# Substitutions in a minibinder against an archaeal proteasome assembly chaperone family protein

The target was a proteasome assembly chaperone family protein from a Thorarchaeota archaeon.

Target sequence: MEDINDFEMTSSRGPIKFRVMHLENGLVVFISGGSGFRLGPTVVSIPASQYRSSPTSTGLLGSEPDSIMVRIMAERIAAWTNRACMVVATVNDLDRELTMEILNALRDHLLT

Starting 75-residue minibinder: SDKELEYMIEFIPVFFGQDEDDFRNVVQEVRAKNPDLSNEQTKKALRRLAREMPDDATLEDLREKLMKVAEEELQ

The predicted pose of the binder on its target:
């Protein structure tokens, strides 16, 4: 049975829903600004190591502007948890300010 | 302490490809030159910095903008 944690936050642009799935070798984080979770812009990141000074990531869906913020989120979560992380984000107009709000909520959830 | 402020110091430099410690020093310098800034005013200035700066901003561009916005917050 997988460890799945759902939570929500109120952002400056409305509610954001989260689903965090803990797997044996990493985690999957779904982020939605809509009524439910959907497939969409996706990035998988692995954390930095003694052989790599920064996280490595690969994107799977979405355009460059949206995928840049999703990439940042995946890389930060991987760094925080020292685990491979897949982020699937369906959030409209994902800019730096909204990304910071989302990352604040995720850091509080993952590291408390 | 103020968790949100610490998170902003961690996140903002990533958006611009800048080093966290370098950016932390910038924030410290701006606060030292503007000692009446509260944590709330500092966070407001940082949010504006993140909203307004172009992707290719250098560390010096960030310092100049943050100094300007911080001074505006104190008026």
């Amino acid at each position: 049975m997988e460890d799945i944690n759902d939570f929500e936050m109120t952002s400056s642009r409305g509610p954001i829903k989260f689903r965090v799935m803990h797997l044996e070798n990493g985690l999957v984080v779904f982020i939605s600004g809509g009524s439910g979770f959907r497939l969409g812009p996706t990035v998988v990141s692995i954390p930095a190591s003694q052989y790599r000074s920064s996280p490595t990531s690969t994107g799977l869906l979405g355009s460059e502007p949206d995928s840049i913020m999703v990439r940042i989120m995946a890389e930060r979560i991987a760094a925080w948890t020292n685990r491979a992380c897949m982020v699937v984000a369906t959030v409209n107009d994902l800019d730096r300010e909204l990304t910071m709000e989302i990352l604040n909520a995720l850091r509080d959830h993952l590291l408390t | 302490s103020d968790k949100e402020l610490e998170y902003m110091i961690e996140f903002i430099p990533v958006f611009f490809g800048q080093d966290e410690d370098d950016f932390r020093n910038v924030v410290q310098e701006v606060r030292a030159k503007n000692p009446d800034l509260s944590n709330e005013q500092t966070k407001k200035a940082l949010r504006r910095l993140a909203r307004e700066m172009p992707d290719d901003a250098t560390l010096e561009d960030l310092r100049e903008k943050l100094m300007k916005v911080a001074e505006e917050e104190l008026q």

The target site was helical, with nonpolar residues (Met69, Ile72, Trp80, Met100, Leu103) alongside charged ones (Arg76, Arg96, Glu97, Arg107). The binder initially met it through Tyr7, Glu10, Phe11, Ile12, Val14, Phe15 and Phe16 in helix 1, Ala50 and Arg51 in helix 3, and Met53 and Asp55 in the following loop.

All structures and binding outcomes here were computed, not measured. Each trial modified the current lead, initially the starting design, and was compared with it.

## Trial 1: M53A

Following M53A, predicted binding was reduced. This loop position kept its backbone hydrogen bond to target Arg96, but binder Val14 lost contact with target Ile72. Methionine may have helped position the binder indirectly.

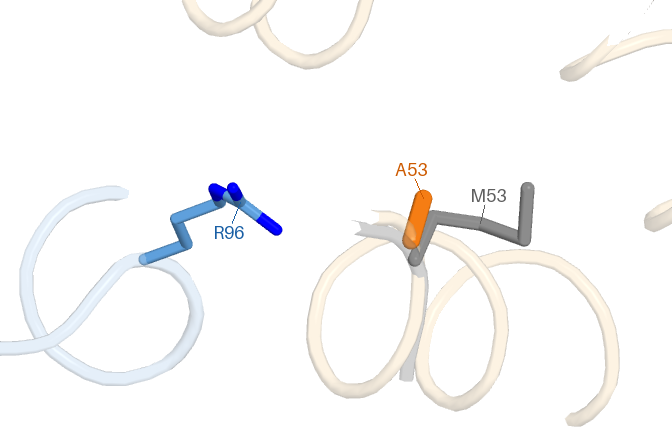
M53A near target Arg96, with the old side chain gray, the new one orange and the target blue. In every panel, a dashed line is a polar contact in that particular model; the text follows the consensus of the predictions, so the two can differ.

## Trial 2: E4K, F16Q and D55L

Together, E4K, F16Q and D55L yielded a much looser predicted binder, with no reliable placement on the target. Binder Glu4 had only grazed target Asn104, whereas Phe16 had packed against target Arg96 and Asp55 had paired with its charge. Replacing both arginine partners was a plausible cause, although no substitution was isolated.

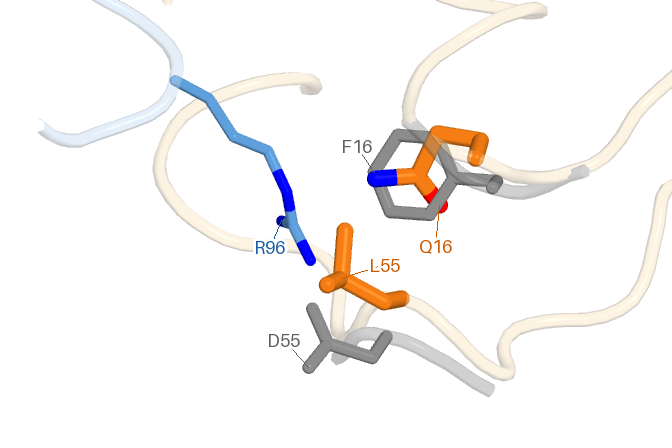
D55L and F16Q near target Arg96, overlaid on the earlier pose.

## Trial 3: Y7F

The Y7F variant was predicted to bind far less tightly than the current lead. Binder Tyr7 had rested on target Asn104 and Arg107 and hydrogen-bonded to Asp108. Phenylalanine added packing on target Met100 and Leu103 but, lacking a hydroxyl, lost that bond. Binder Glu10 also lost its hydrogen bond to target Trp80. In this background, the polar losses apparently outweighed the added packing.

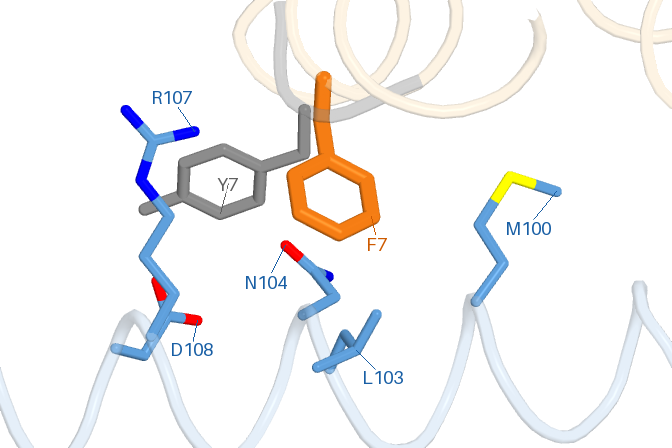
Y7F with target Met100, Leu103, Asn104, Arg107 and Asp108.

## Trial 4: R47K, A50F and R51S

With R47K, A50F and R51S in helix 3, modelled binding became much worse, and the bound arrangement was uncertain. Binder Arg47 had scarcely reached target Glu97, while Arg51 had formed a salt bridge with it and Ala50 had sat against target Met100. Serine could not supply the charge, and phenylalanine may have crowded a close approach.

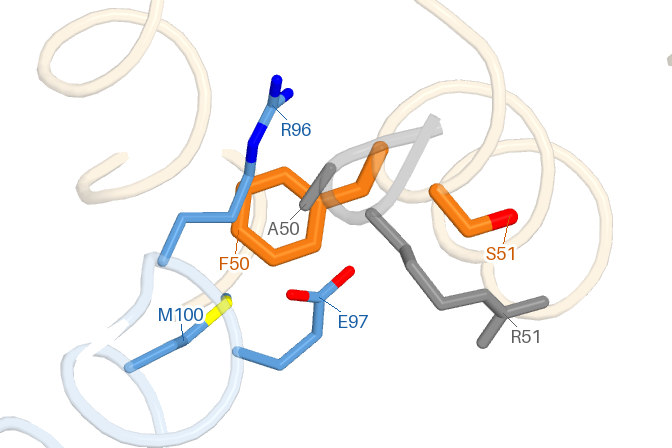
A50F and R51S with target Arg96, Glu97 and Met100.

## Trial 5: F11M

Binding after F11M was tentatively predicted to be reduced. The binder's Phe11 ring had spanned target Trp80, Met100, Leu103 and Asn104, whereas the flexible methionine packed only on Arg76. Binder Tyr7 gained contact with target Met100 and Leu103 but lost its bond to Asp108. Binder Glu10 and Val14 also lost contacts, suggesting incomplete compensation.

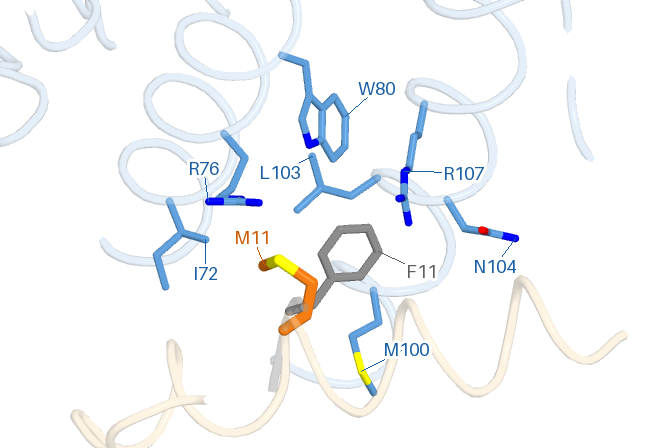
F11M with target Arg76, Trp80, Met100, Leu103 and Asn104.

## Trial 6: I12L, F15W and R51N

The I12L, F15W and R51N variant was expected to bind much less strongly and could not be placed reliably. Binder Ile12 had touched target Met100, and Phe15 had nestled among target Met69, Ile72, Arg96, Thr99 and Met100. Tryptophan may have been too large there, though reshaping position 12 or removing the Arg51 charge could also have contributed.

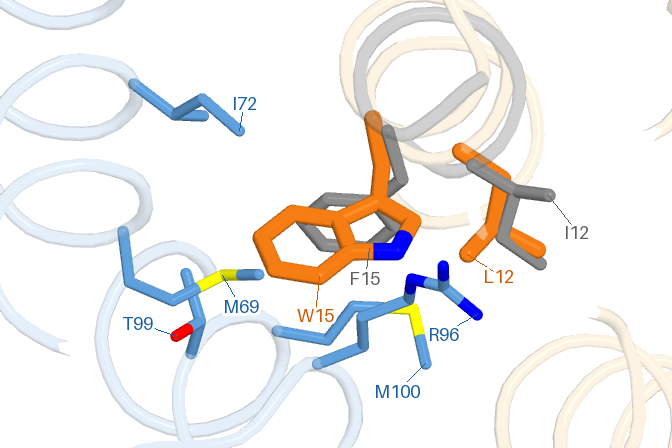
F15W and I12L overlaid on the earlier pose, with target Met69, Ile72, Arg96, Thr99 and Met100.

## Trial 7: Y7A, F16L and D55Y

Following Y7A, F16L and D55Y, predicted binding fell sharply, and no dependable complex emerged. Alanine removed the ring that had lain on target Asn104 and Arg107, while the other substitutions replaced the aromatic and acidic partners of target Arg96. Their effects could not be separated.

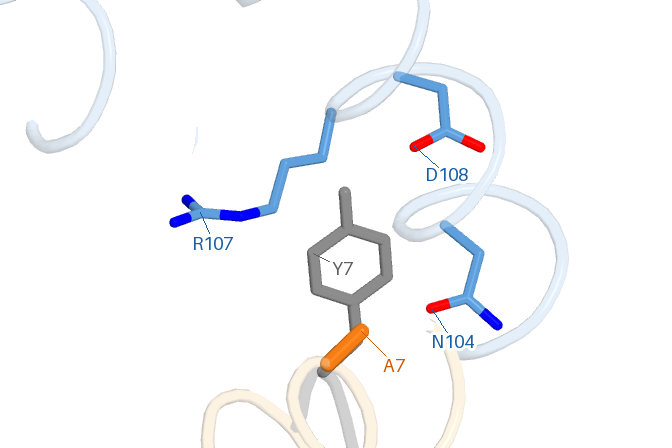
Y7A overlaid on the earlier pose, with target Asn104, Arg107 and Asp108.

## Trial 8: V14W, R51L and M53E

Applying V14W, R51L and M53E gave a far looser predicted binder of uncertain orientation. Binder Val14 had fitted against target Ile72 and Arg76, where tryptophan may have lacked room. Leucine could not keep the salt bridge to target Glu97, and glutamate added charge at a loop position whose backbone had bonded to target Arg96.

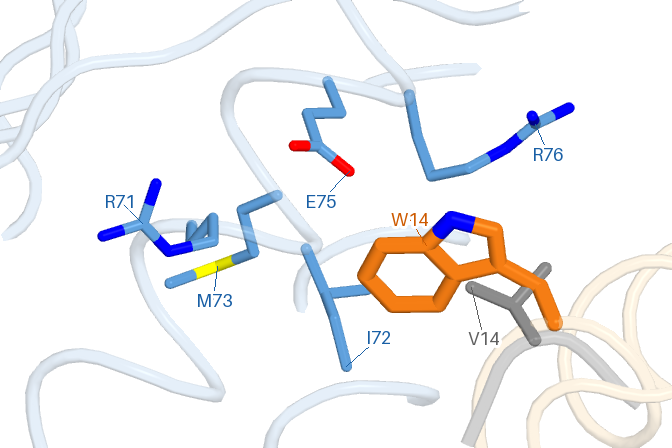
V14W overlaid on the earlier pose, with target Arg71, Ile72, Met73, Glu75 and Arg76.

## Trial 9: F11M, R51K and M53A

The F11M, R51K and M53A variant was predicted to bind more tightly and became the current lead, carrying all three substitutions forward. Binder Met11 kept phenylalanine's contacts with target Met100 and Leu103 and exchanged Trp80 and Asn104 for Arg76. Binder Lys51 gave up the salt bridge to target Glu97, while Ala53 kept the backbone bond to target Arg96. Binder Tyr7 lost its bond to target Asp108 but gained packing on Trp80 and Met100 and a hydrogen bond to the Met100 backbone.

F11M and M53A had each been unfavorable alone, so the gain appeared to depend on the combination, perhaps through a resettling of helix 1.

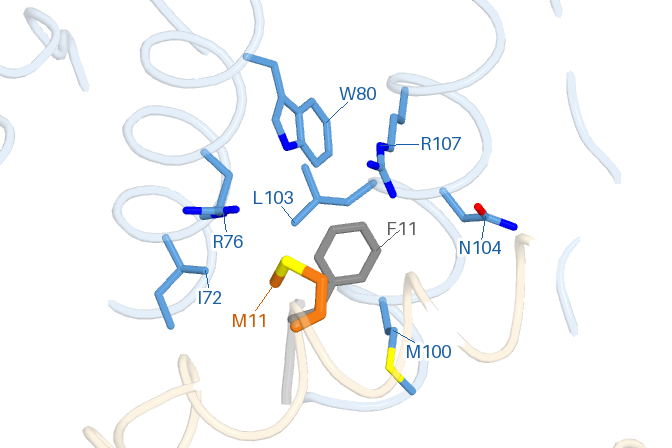
F11M with target Arg76, Trp80, Met100, Leu103 and Asn104.

## Trial 10: Y7T, E10V and D55Y

With Y7T, E10V and D55Y, computed binding worsened greatly, leaving no trustworthy pose. Binder Glu10 had formed salt bridges with target Arg76 and Arg107, as Asp55 had with target Arg96. Removing both charges and the broadly packed Tyr7 ring probably undermined several parts of the interface at once.

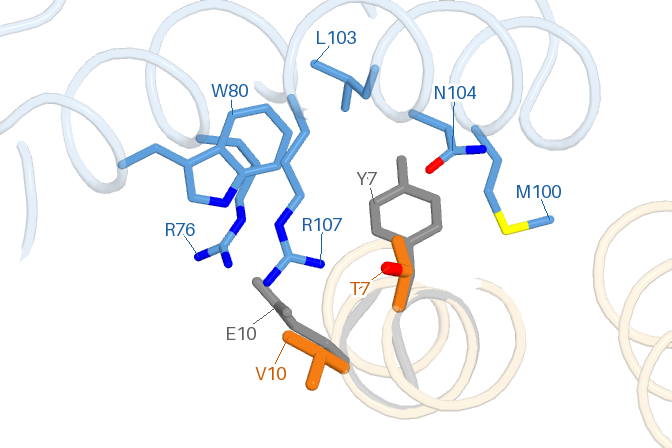
Y7T and E10V overlaid on the earlier pose, with target Arg76, Trp80, Met100, Leu103, Asn104 and Arg107.

## Trial 11: F15T

Binding after F15T was provisionally predicted to be much weaker. Threonine touched and hydrogen-bonded to target Arg96 but gave up the ring's contacts with Met69, Ile72, Thr99 and Met100. Binder Tyr7 also lost some packing, and Ala53 lost its backbone bond. New polar contacts apparently could not replace aromatic packing here.

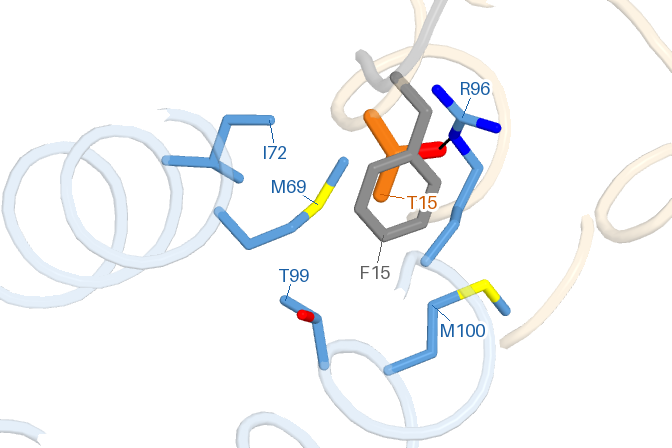
F15T with target Met69, Ile72, Arg96, Thr99 and Met100.

## Trial 12: F15M, R47D and A53F

The F15M, R47D and A53F variant was expected to bind far less strongly, and its contacts could not be assigned. Methionine replaced the ring beside target Met69 and Ile72, aspartate brought a like charge near target Glu97, and phenylalanine enlarged the loop residue beside target Arg96. Any of these could have contributed.

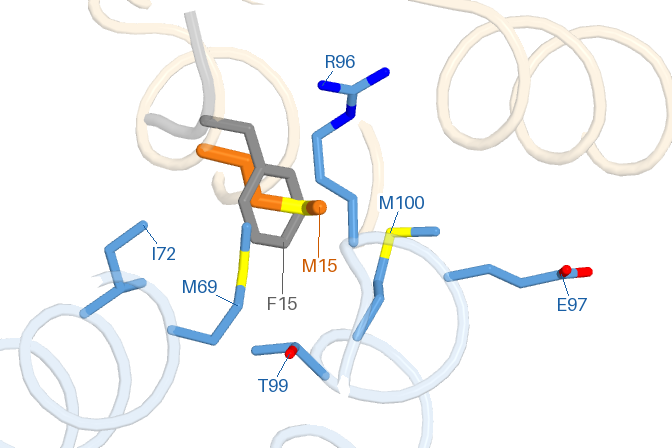
F15M overlaid on the earlier pose, with target Met69, Ile72, Arg96, Thr99 and Met100.

## Trial 13: F15H, A50L and E52Y

Following F15H, A50L and E52Y, predicted binding was greatly reduced, without a credible bound structure. Histidine may have been too polar for the patch under binder Phe15, and leucine too bulky where the Ala50 backbone had bonded to target Arg96. Binder Glu52, in helix 3, had only brushed that arginine.

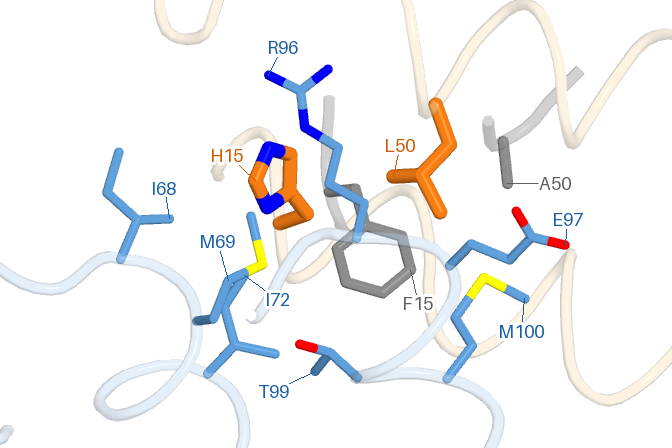
F15H and A50L with target Met69, Ile72, Arg96, Glu97 and Met100.

## Trial 14: E10K, R47Y and A50Y

Introducing E10K, R47Y and A50Y yielded a much looser predicted binder with no settled position. Lysine reversed the charge facing target Arg76 and Arg107, probably causing repulsion. The tyrosines may also have obstructed the approach of helix 3 to target Arg96 and Glu97.

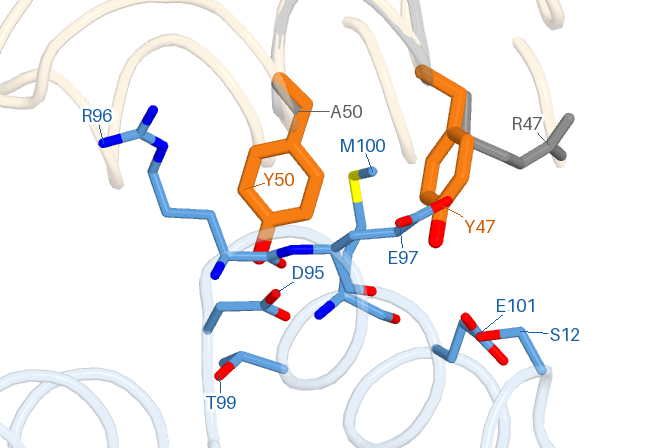
R47Y and A50Y overlaid on the earlier pose, with target Arg96, Glu97, Met100 and Glu101.

## Trial 15: F15I

The F15I variant was predicted to bind far less tightly than the current lead and could not be positioned reliably. Because isoleucine is also nonpolar, this suggested that the patch around target Met69, Ile72 and Met100 needed the reach and flat shape of phenylalanine as well as its hydrophobicity.

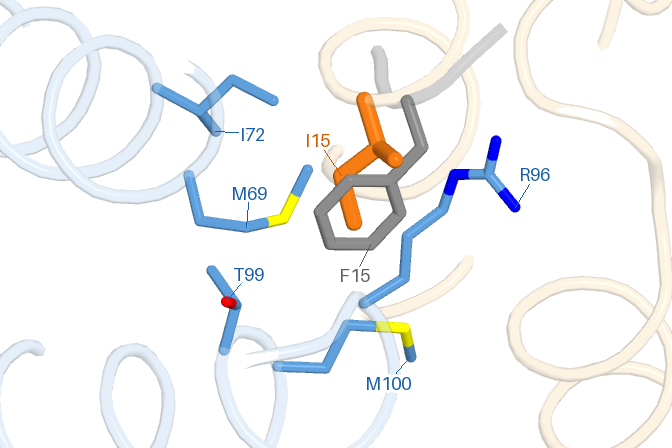
F15I with target Met69, Ile72, Arg96, Thr99 and Met100.

## Trial 16: K51N

With K51N, modelled binding got worse. Binder Lys51 had made only marginal contact with target Arg96 and Glu97, whereas asparagine packed against and hydrogen-bonded to Glu97. However, binder Ile12 lost contact with target Met100, which may have outweighed the new bond.

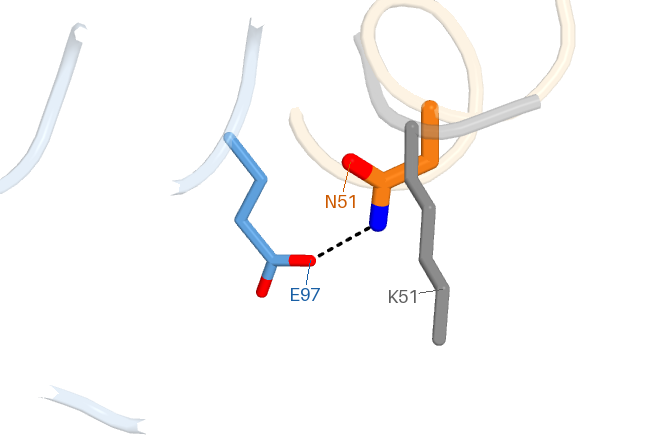
K51N beside target Glu97.

## Trial 17: Y7F

Binding after Y7F was tentatively predicted to improve, and the variant became the current lead. Phenylalanine gave up tyrosine's hydrogen bonds to target Met100 and Asn104 but retained packing on Trp80, Met100, Leu103, Asn104 and Arg107.

The same substitution had been strongly unfavorable in trial 3, when it removed a bond to target Asp108. Here that bond was already absent and the ring lay in more nonpolar surroundings, where burying a hydroxyl may have cost more than its hydrogen bonds returned.

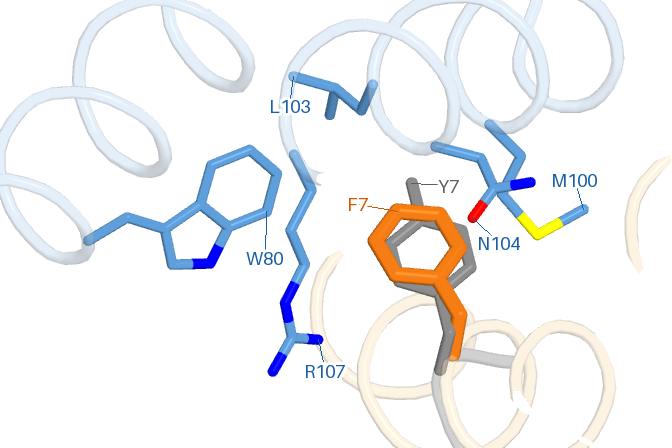
Y7F with target Trp80, Met100, Leu103, Asn104 and Arg107.

## Trial 18: R47M

The R47M variant was expected to bind about as strongly as the current lead and was not retained. Binder Arg47 by now packed against target Glu97. Methionine kept that contact and added target Met100, but binder Met11 lost its own Met100 contact, possibly cancelling the gain.

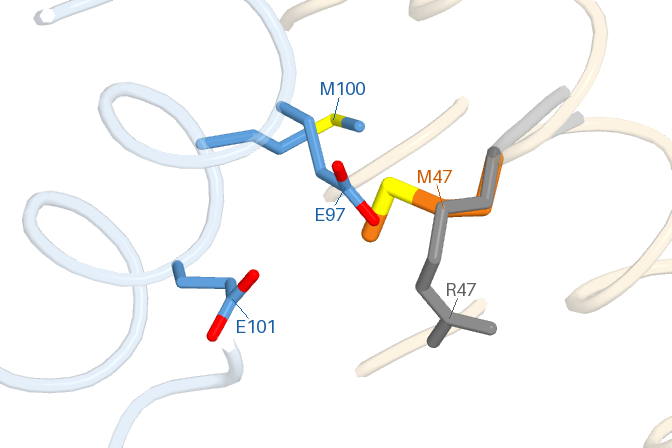
R47M with target Glu97, Met100 and Glu101.

## Final design: Y7F, F11M, R51K and M53A

The best design came from trial 17. It had a confidently modelled interface and was predicted to bind far better than the starting design.

Final sequence: SDKELEFMIEMIPVFFGQDEDDFRNVVQEVRAKNPDLSNEQTKKALRRLAKEAPDDATLEDLREKLMKVAEEELQ

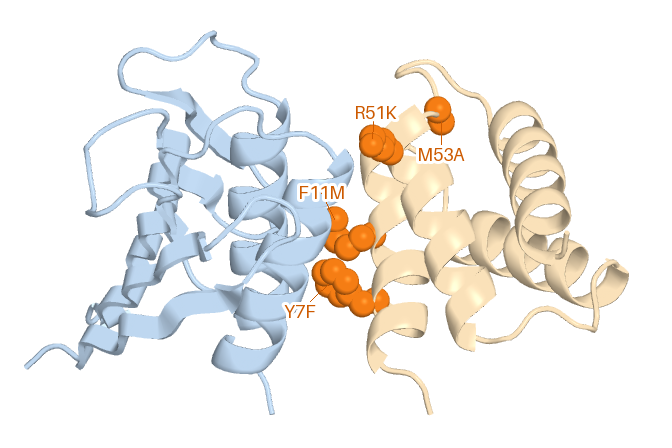
The final complex, with the target pale blue, the binder pale orange and the Y7F, F11M, R51K and M53A side chains as orange spheres.

## What the target wants from a binder

The predictions favored a nonpolar face on binder helix 1. Position 15 needed phenylalanine against target Met69, Ile72 and Met100: threonine and isoleucine were each strongly unfavorable, as was every combination that replaced it. Binder Phe7 and Met11 together covered target Trp80, Met100 and Leu103, supported by binder Met8 and Ile12 on Met100. That pairing was favored alongside binder Lys51 and Ala53, although neither Phe7 nor Met11 helped the starting design alone.

Around this core, the favored designs kept acidic side chains opposite target arginines, with binder Glu10 facing Arg107 and Asp55 facing Arg96. Target Arg96 also received packing from binder Phe16 and backbone hydrogen bonds from the small Ala50 and Ala53. Binder position 47 accepted arginine or methionine, and position 51 favored lysine over asparagine without needing a salt bridge.

The predictions argued against trading nonpolar packing for extra hydrogen bonds. Less certainly, because these changes were only tried in combination, they also argued against removing the acidic charges at binder positions 10 and 55, replacing Phe16, or adding bulk at positions 14 and 50.